The target is profilin from Palpitomonas bilix: MNSWKKLLVERLIEEDGAKGAVIWGLDGSVCACAGMSGSEAEFMEVDRVLEDPAEAKLRGVFLNGERFTVLSAPSGQCLKAICGDVVLTAAKSRTTIIAAMHTVSSDKLITTSGKGAEELAQELRESDC

The starting binder is a nanobody: QVQLVESGGGSVQAGGSLRLSCAASGYTDTILIVGWFRQAPGKEREGVAALATFGGKTYYADSVKGRFTVSLDNAKNTVYLQMNSLKPEDTALYYCAAARRFRADRIFKLDYDYWGQGTQVTVSA

Co-folded model of the target and the binder:
């Protein structure tokens, strides 16, 4: 009745338009991914930023050789960052970290990109997951 | 695309027990919550119990707490409602429902996406 891969594809890719997404366990294990590999390096950098948002706002977020500028990182539970036309969104539940990448378009504001990841993380937190 | 089939209803004397089953089939992998509802003649449908499919957290209406238990068997794709210490006031048509979205603070007021046909429970004095 529950599948991480199908949940990721439906909620993040199909419904929210992410070009790539990943769901990690808090230990960095990949629960599911599509369009992103969910590498250990990606996990460690996203986890680092969520743990110390102030440092990340000063230095940026480094993924796959690209520097993303932090747009928002409230409370260590959520992150939004941008590099060129790519928006990275990450959100944390009690047991997972969810990350998604979107390309900015004329029909979608940067601040509304990645809403699927934020909403799913919140729903998981509400169910103690 | 999701089908829900309830079973296990019947007649029982007050103080008795029944176990309802909700067998789910089709595209069930993205369902986040399964709820049990009931409707007695001349009354509004009301929420009874619910279960979050990821993590297994359970929710109960105050009128059934301590008497009813909801559970999930993922291998069988089936949600159960164990009803103990039944009262005549529990007499109703019981429905299973499922949703792809949920909010914990409105579990029984969500717009559930899929509904079963219902199974009758009758509790005599």
């Amino acid at each position: 009745m529950n599948s991480w891969k199908k949940l990721l594809v439906e909620r993040l890719i199909e419904e929210d338009g992410a070009k790539g997404a990943v769901i990690w366990g808090l230990d960095g294990s990949v629960c599911a991914c599509a369009g992103m590999s969910g590498s250990e390096a990606e996990f460690m950098e996203v986890d680092r930023v969520l743990e110390d948002p102030a440092e990340a706002k000063l230095r940026g977020v480094f993924l796959n050789g690209e520097r993303f500028t932090v747009l928002s990182a409230p409370s260590g539970q959520c992150l939004k960052a941008i590099c060129g036309d790519v928006v990275l969104t990450a959100a944390k539940s009690r047991t997972t970290i969810i990350a998604a990448m979107h390309t900015v378009s004329s029909d979608k504001l940067i601040t509304t990109s990645g809403k699927g990841a934020e909403e799913l993380a919140q729903e998981l937190r509400e169910s103690d997951c | 695309q999701v089908q829900l089939v309830e079973s296990g209803g019947g007649s029982v004397q007050a103080g008795g027990s029944l176990r309802l089953s909700c067998a789910a089939s089709g595209y069930t992998d993205t369902i986040l919550i399964v709820g049990w509802f009931r409707q007695a003649p001349g009354k509004e449908r009301e929420g009874v119990a619910a279960l979050a499919t990821f993590g297994g957290k359970t929710y109960y209406a105050d009128s059934v707490k301590g008497r009813f238990t909801v559970s999930l068997d993922n291998a069988k794709n089936t949600v159960y409602l164990q009803m103990n210490s039944l009262k005549p006031e529990d007499t109703a048509l019981y429905y299973c429902a499922a949703a792809r979205r949920f909010r914990a603070d409105r579990i029984f007021k969500l717009d559930y996406d899929y509904w079963g046909q219902g199974t009758q429970v009758t509790v005599s004095a």

The site joins the two ends of the target. On one side are the loop residues M1 to S3 and the helical W4, K6, L7, E10, R11 and E15. On the other are the helical E119, E123, L124, E126 and S127, trailing into D128 and C129. Numbering is sequential along each chain, not by an antibody scheme. Every structure and binding verdict here is a prediction from modelling, not a measurement. Each candidate is compared with the baseline, the best design so far.

Is F54W+R100S predicted to bind better than the starting design?

Result: No, far worse. The binder's F54, in CDR2, lies against target N2, S3, W4 and L7, while R100, in CDR3, forms salt bridges with target E10 and E15. The candidate has no reliable pose. Extra bulk or lost charge could be responsible.

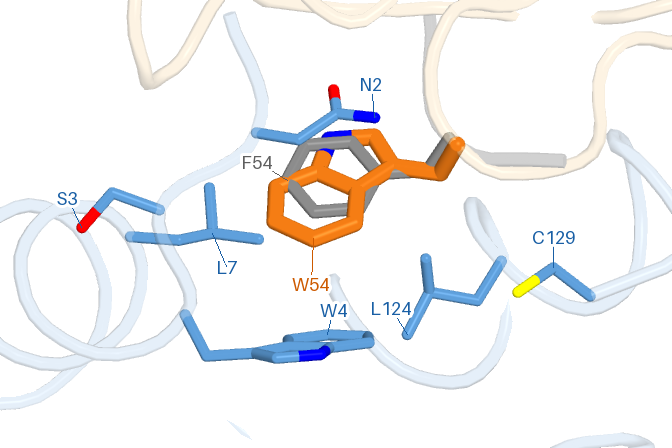
F54W near target N2, S3, W4 and L7, with the old side chain gray, the new one orange and target residues blue. In every panel, a dashed line is a polar contact in that particular model; the discussion ignores those that don't recur across predictions.

Up, down or flat: where does D29L take predicted binding?

Result: Down. In CDR1, D29 forms a salt bridge with target K6 and a backbone hydrogen bond with S3. Leucine keeps the hydrogen bond and adds contact with target M1 and N2, but loses the bridge. A purely hydrocarbon side chain may suit this polar spot poorly.

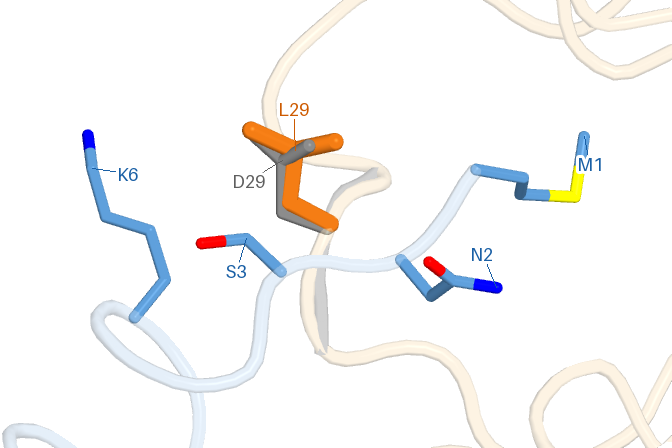
D29L beside target M1, N2, S3 and K6.

Would you class D29Y as affinity-enhancing, affinity-reducing or neutral in the model?

Result: Affinity-enhancing, as predicted affinity goes, and it becomes the baseline. Tyrosine also gives up the bridge to target K6, so that charge pair is dispensable. It keeps the backbone bond to S3 and rests against S3 and K6. A ring with a polar tip may fit better than leucine, though the contacts do not establish why.

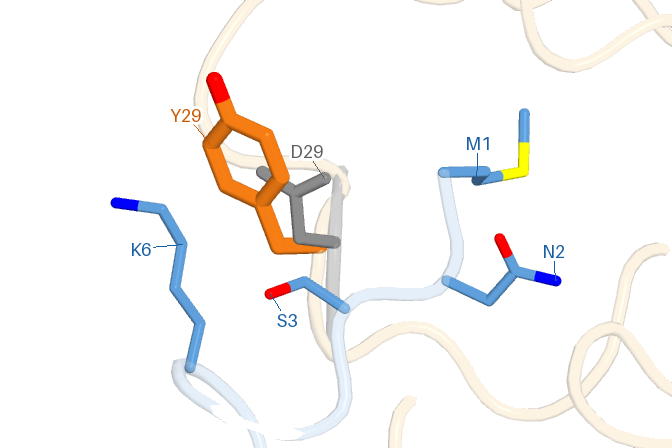
D29Y beside target M1, N2, S3 and K6.

Should we expect Y29W+Y59N to beat this baseline?

Result: No, it is predicted to bind much more poorly. The binder's Y29 sits against target S3 and K6, whereas Y59, in CDR2, only grazes E126 and S127. No trustworthy pose emerges. Tryptophan may be too large, but Y59N could also contribute.

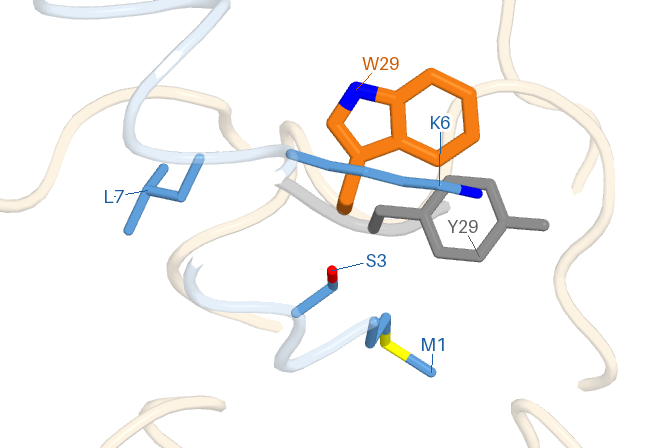
Y29W near target M1, S3, K6 and L7.

Does modelled binding rise, fall or hold with T28N+L32R?

Result: It falls sharply. In CDR1, T28 touches target M1, and L32 spans the two helices at L7 and E123. The candidate cannot be placed confidently. Arginine would bring charge to a greasy contact near target R11, a plausible problem that is not tested alone.

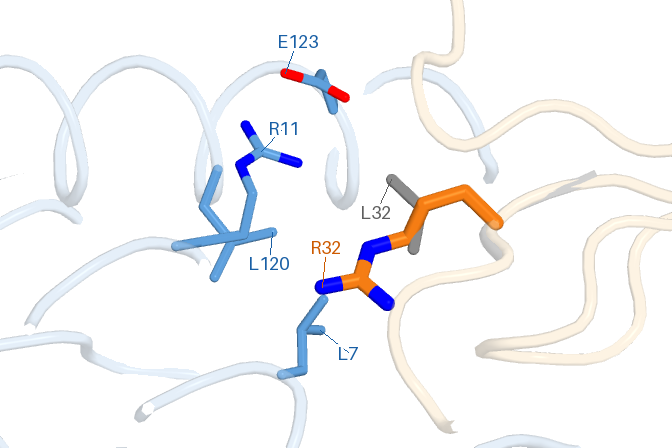
L32R, laid onto the earlier design's pose, near target L7, R11, L120 and E123.

How would you classify the predicted effect of Y29D+T30S on affinity?

Result: Strongly affinity-reducing. Aspartate restores the bridge to target K6, but the backbone bond to S3 disappears. Serine keeps threonine's hydrogen bond to target E10 and its contact with L7, yet stops packing against K6 and E10. The binder's Y27 also leaves K6. Threonine's methyl group may help seat the loop, although this candidate also undoes an earlier gain.

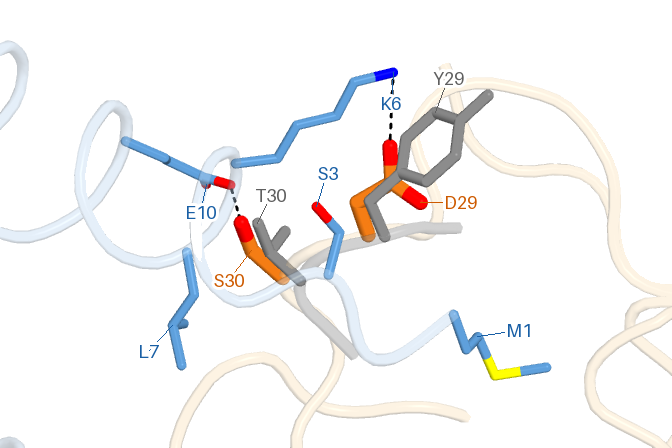
Y29D+T30S beside target S3, K6, L7 and E10.

Is T53S+F102H expected to be the better binder?

Result: No, it is predicted to be poorer. In CDR2, serine retains the backbone bond to target N2 but loses contact with M1, which the binder's V34 now touches. In CDR3, histidine keeps the backbone bond to target E123 but no longer packs against it. The binder's R100 also loses its bridge to E10. Both substitutions remove nonpolar surface, which may loosen the fit.

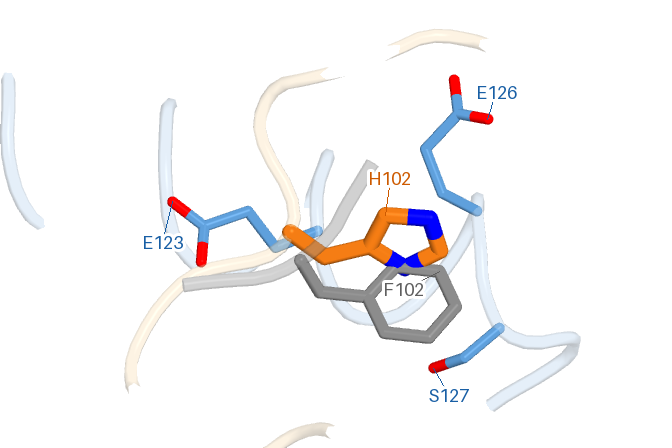
F102H beside target E123, E126 and S127.

Which way does G55K move predicted binding?

Result: Down. This CDR2 glycine hardly reaches target C129. Lysine lies against D128 and C129 but forms no salt bridge, and the binder's R100 gains a backbone hydrogen bond with target R11. The added contacts do not explain the decline, though confining a long, charged side chain may carry a cost.

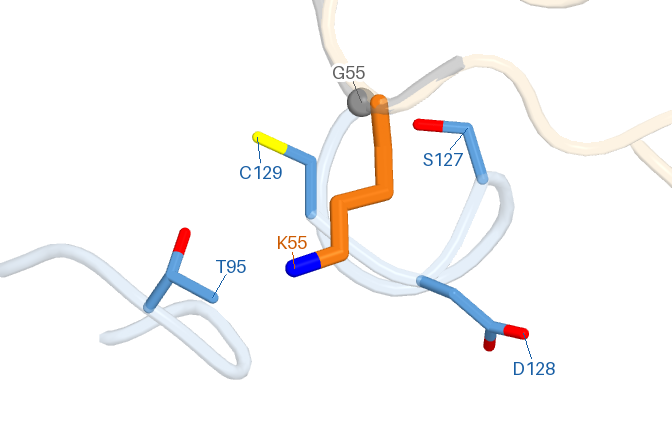
G55K beside target S127, D128 and C129.

In the model, is I33L+G55S enhancing, reducing or neutral?

Result: Predicted to be affinity-enhancing, so both substitutions join the baseline. Serine hydrogen-bonds to the backbone of target S127 and rests on C129, suggesting that a small polar group suits this spot. Position 33, in CDR1, has no steady contact before or after, but its loop rearranges. The binder's Y29 leaves target S3 and K6, while T30, I31 and framework N74 gain hydrogen bonds involving the backbone with target E10, M1 and N2, respectively. Neither substitution can take sole credit.

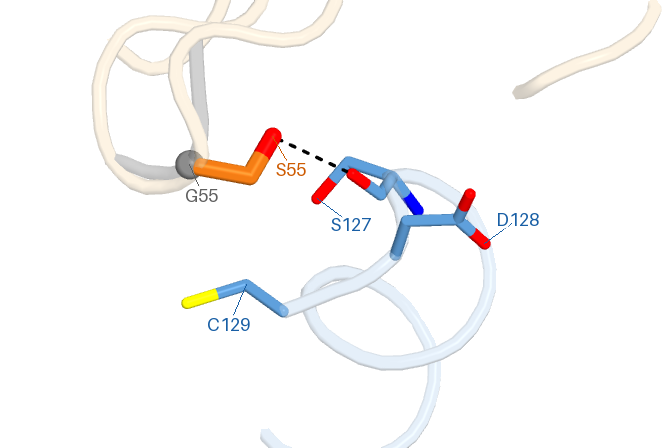
G55S beside target S127, D128 and C129.

Does Y27R+R101M promise tighter predicted binding than the new baseline?

Result: No, much weaker. In CDR1, Y27 only brushes target E10, and arginine there bridges to E10 and E14. In CDR3, methionine ends R101's like-charge encounter with target R11, but forfeits its bridges to E119 and E123. The recent backbone bonds at binder T30 and I31 also go, as Y29 returns to target S3 and K6. Losing the charge at 101 may outweigh the gains.

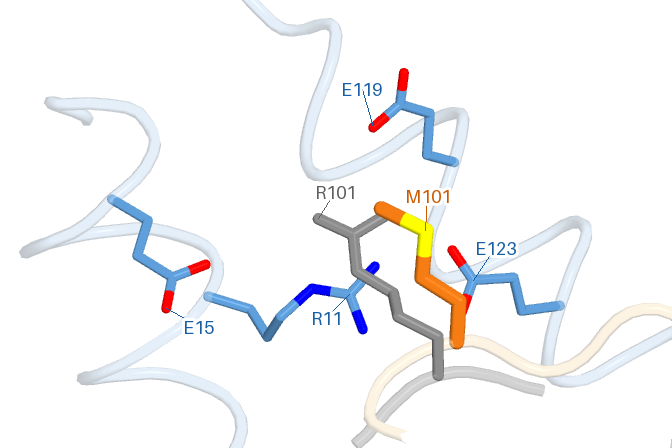
R101M beside target R11, E15, E119 and E123.

Is computed binding up, down or flat with Y29W+F102I?

Result: Far down. The binder's Y29 now rests on target E10, while F102 lies over E126 and S127 and makes a backbone bond with E123. The candidate gives no dependable pose. Both candidates carrying W29 end this way, which casts suspicion on tryptophan without isolating it.

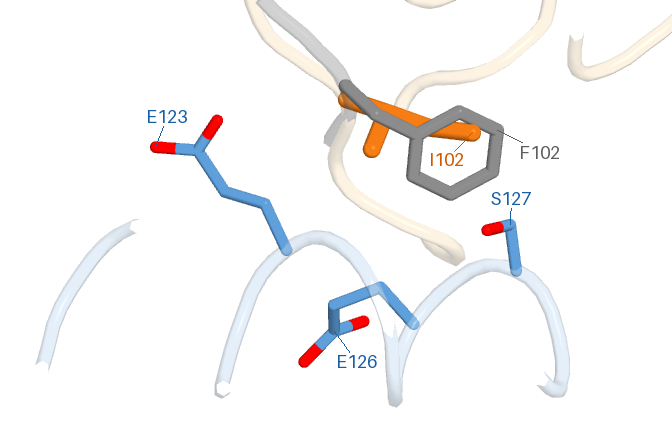
F102I near target E123, E126 and S127.

Which class of predicted affinity change fits L32V+Y59F?

Result: Strongly affinity-reducing. The binder's L32 packs against target E123, whereas the shorter valine merely skims L7. Phenylalanine loses Y59's faint contact with target E126 and S127. CDR1 again gives up the backbone bonds at T30 and I31, despite new contacts with target M1 and S3. Valine may be too short to fill the space between the helices, though Y59F could share the blame.

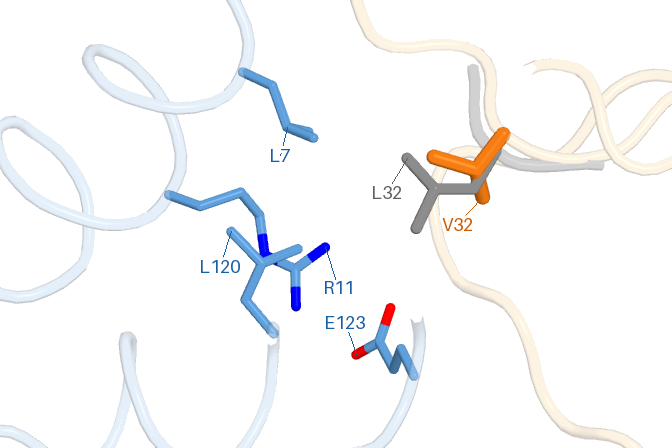
L32V beside target L7, R11, L120 and E123.

Would T28R+T30R be predicted to outdo the baseline?

Result: No, it falls far short. The binder's T28 scarcely meets target E10, and R28 gains a bridge to E14. R30 keeps the L7 contact and backbone bond to E10, but loses threonine's side-chain hydrogen bond and forms no bridge. The binder's I31 also loses its bond to target M1. Close fit may matter more here than added positive charge.

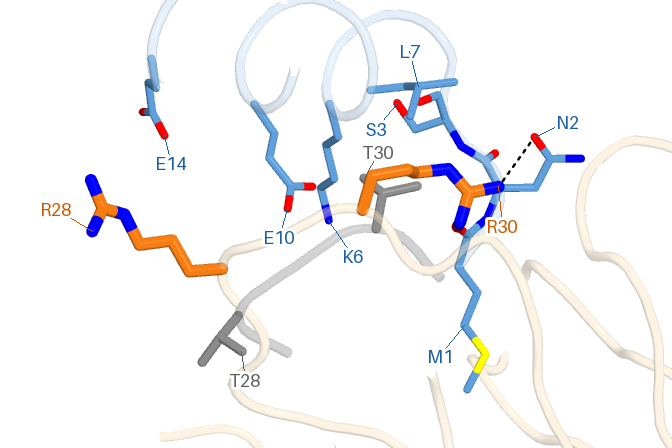
T28R+T30R near target K6, L7, E10 and E14.

Up, down or flat for predicted binding with Y27P+F54M?

Result: Steeply down, with no credible pose. The binder's Y27 has little contact with target E10, but proline could distort CDR1. Methionine removes the flat ring that F54 sets against target N2, S3, W4 and L7. Either change could unseat the binder.

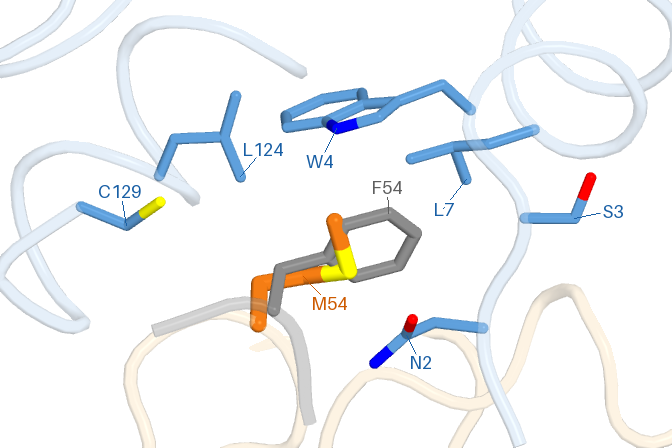
F54M near target N2, S3, W4 and L7.

Is Y29E+I31L expected to enhance affinity, reduce it or leave it alone?

Result: It is predicted to enhance it, and both substitutions are kept. Where Y29 rests on target E10, glutamate bridges to K6, packs against S3 and K6, and makes backbone bonds with N2 and S3. L31 gives up isoleucine's backbone bond to target M1. The binder's T30 trades its backbone bond for packing against target K6 and E10, and R100 regains its E10 bridge, while framework N74 and V79 each lose a contact. Glutamate's reach may seat CDR1 well, but I31L could contribute too.

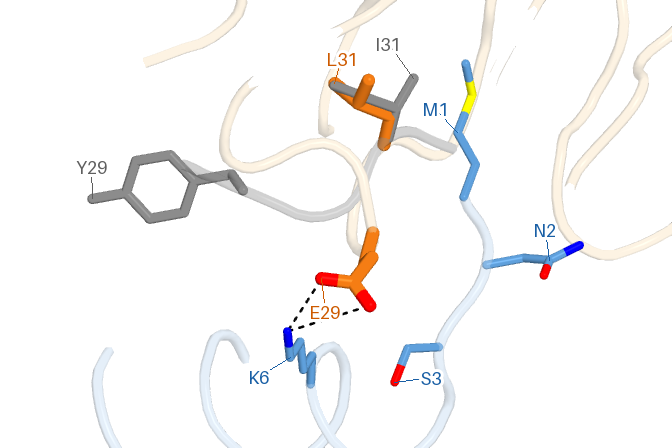
Y29E+I31L beside target M1, N2, S3 and K6, with the old binder laid onto the new pose.

The best design overall carries D29E+I31L+I33L+G55S. It has a confident modelled interface and is predicted to bind far better than the start.

Its sequence is: QVQLVESGGGSVQAGGSLRLSCAASGYTETLLLVGWFRQAPGKEREGVAALATFSGKTYYADSVKGRFTVSLDNAKNTVYLQMNSLKPEDTALYYCAAARRFRADRIFKLDYDYWGQGTQVTVSA

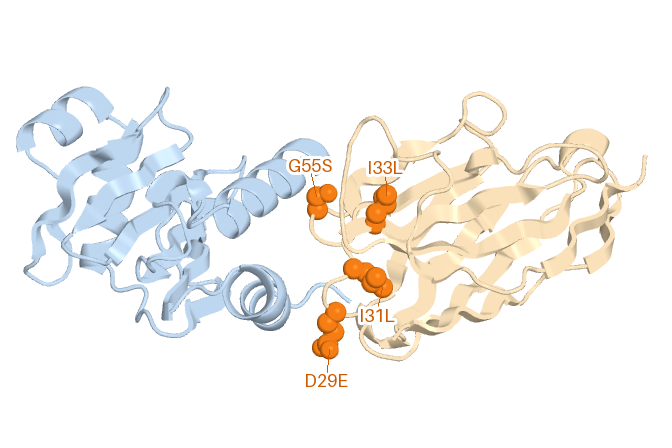
The final complex, with the target pale blue, the binder pale orange and the side chains that differ from the start as orange spheres.

So what does this target want? The predictions favor a binder that holds both of its ends. At the N-terminal end, they favor glutamate or tyrosine at binder position 29, threonine at 30 against target K6, L7 and E10, and phenylalanine at 54 against N2 through W4 and L7. Leucine at 32 spans the helices, and framework L72, N74 and N77 hold target M1. Toward the C-terminal end, they favor a small polar serine at 55 and phenylalanine at 102 over target E126 and S127. Arginines at 100 and 101 meet the acidic residues of both helices.

The predictions argue against leucine at 29 and lysine at 55. With less certainty, since these substitutions come in pairs, they discourage tryptophan at 29, replacing residues 30, 32, 54 or 102, and removing the CDR3 arginines. An extra salt bridge or a larger contact patch does not by itself ensure better predicted binding.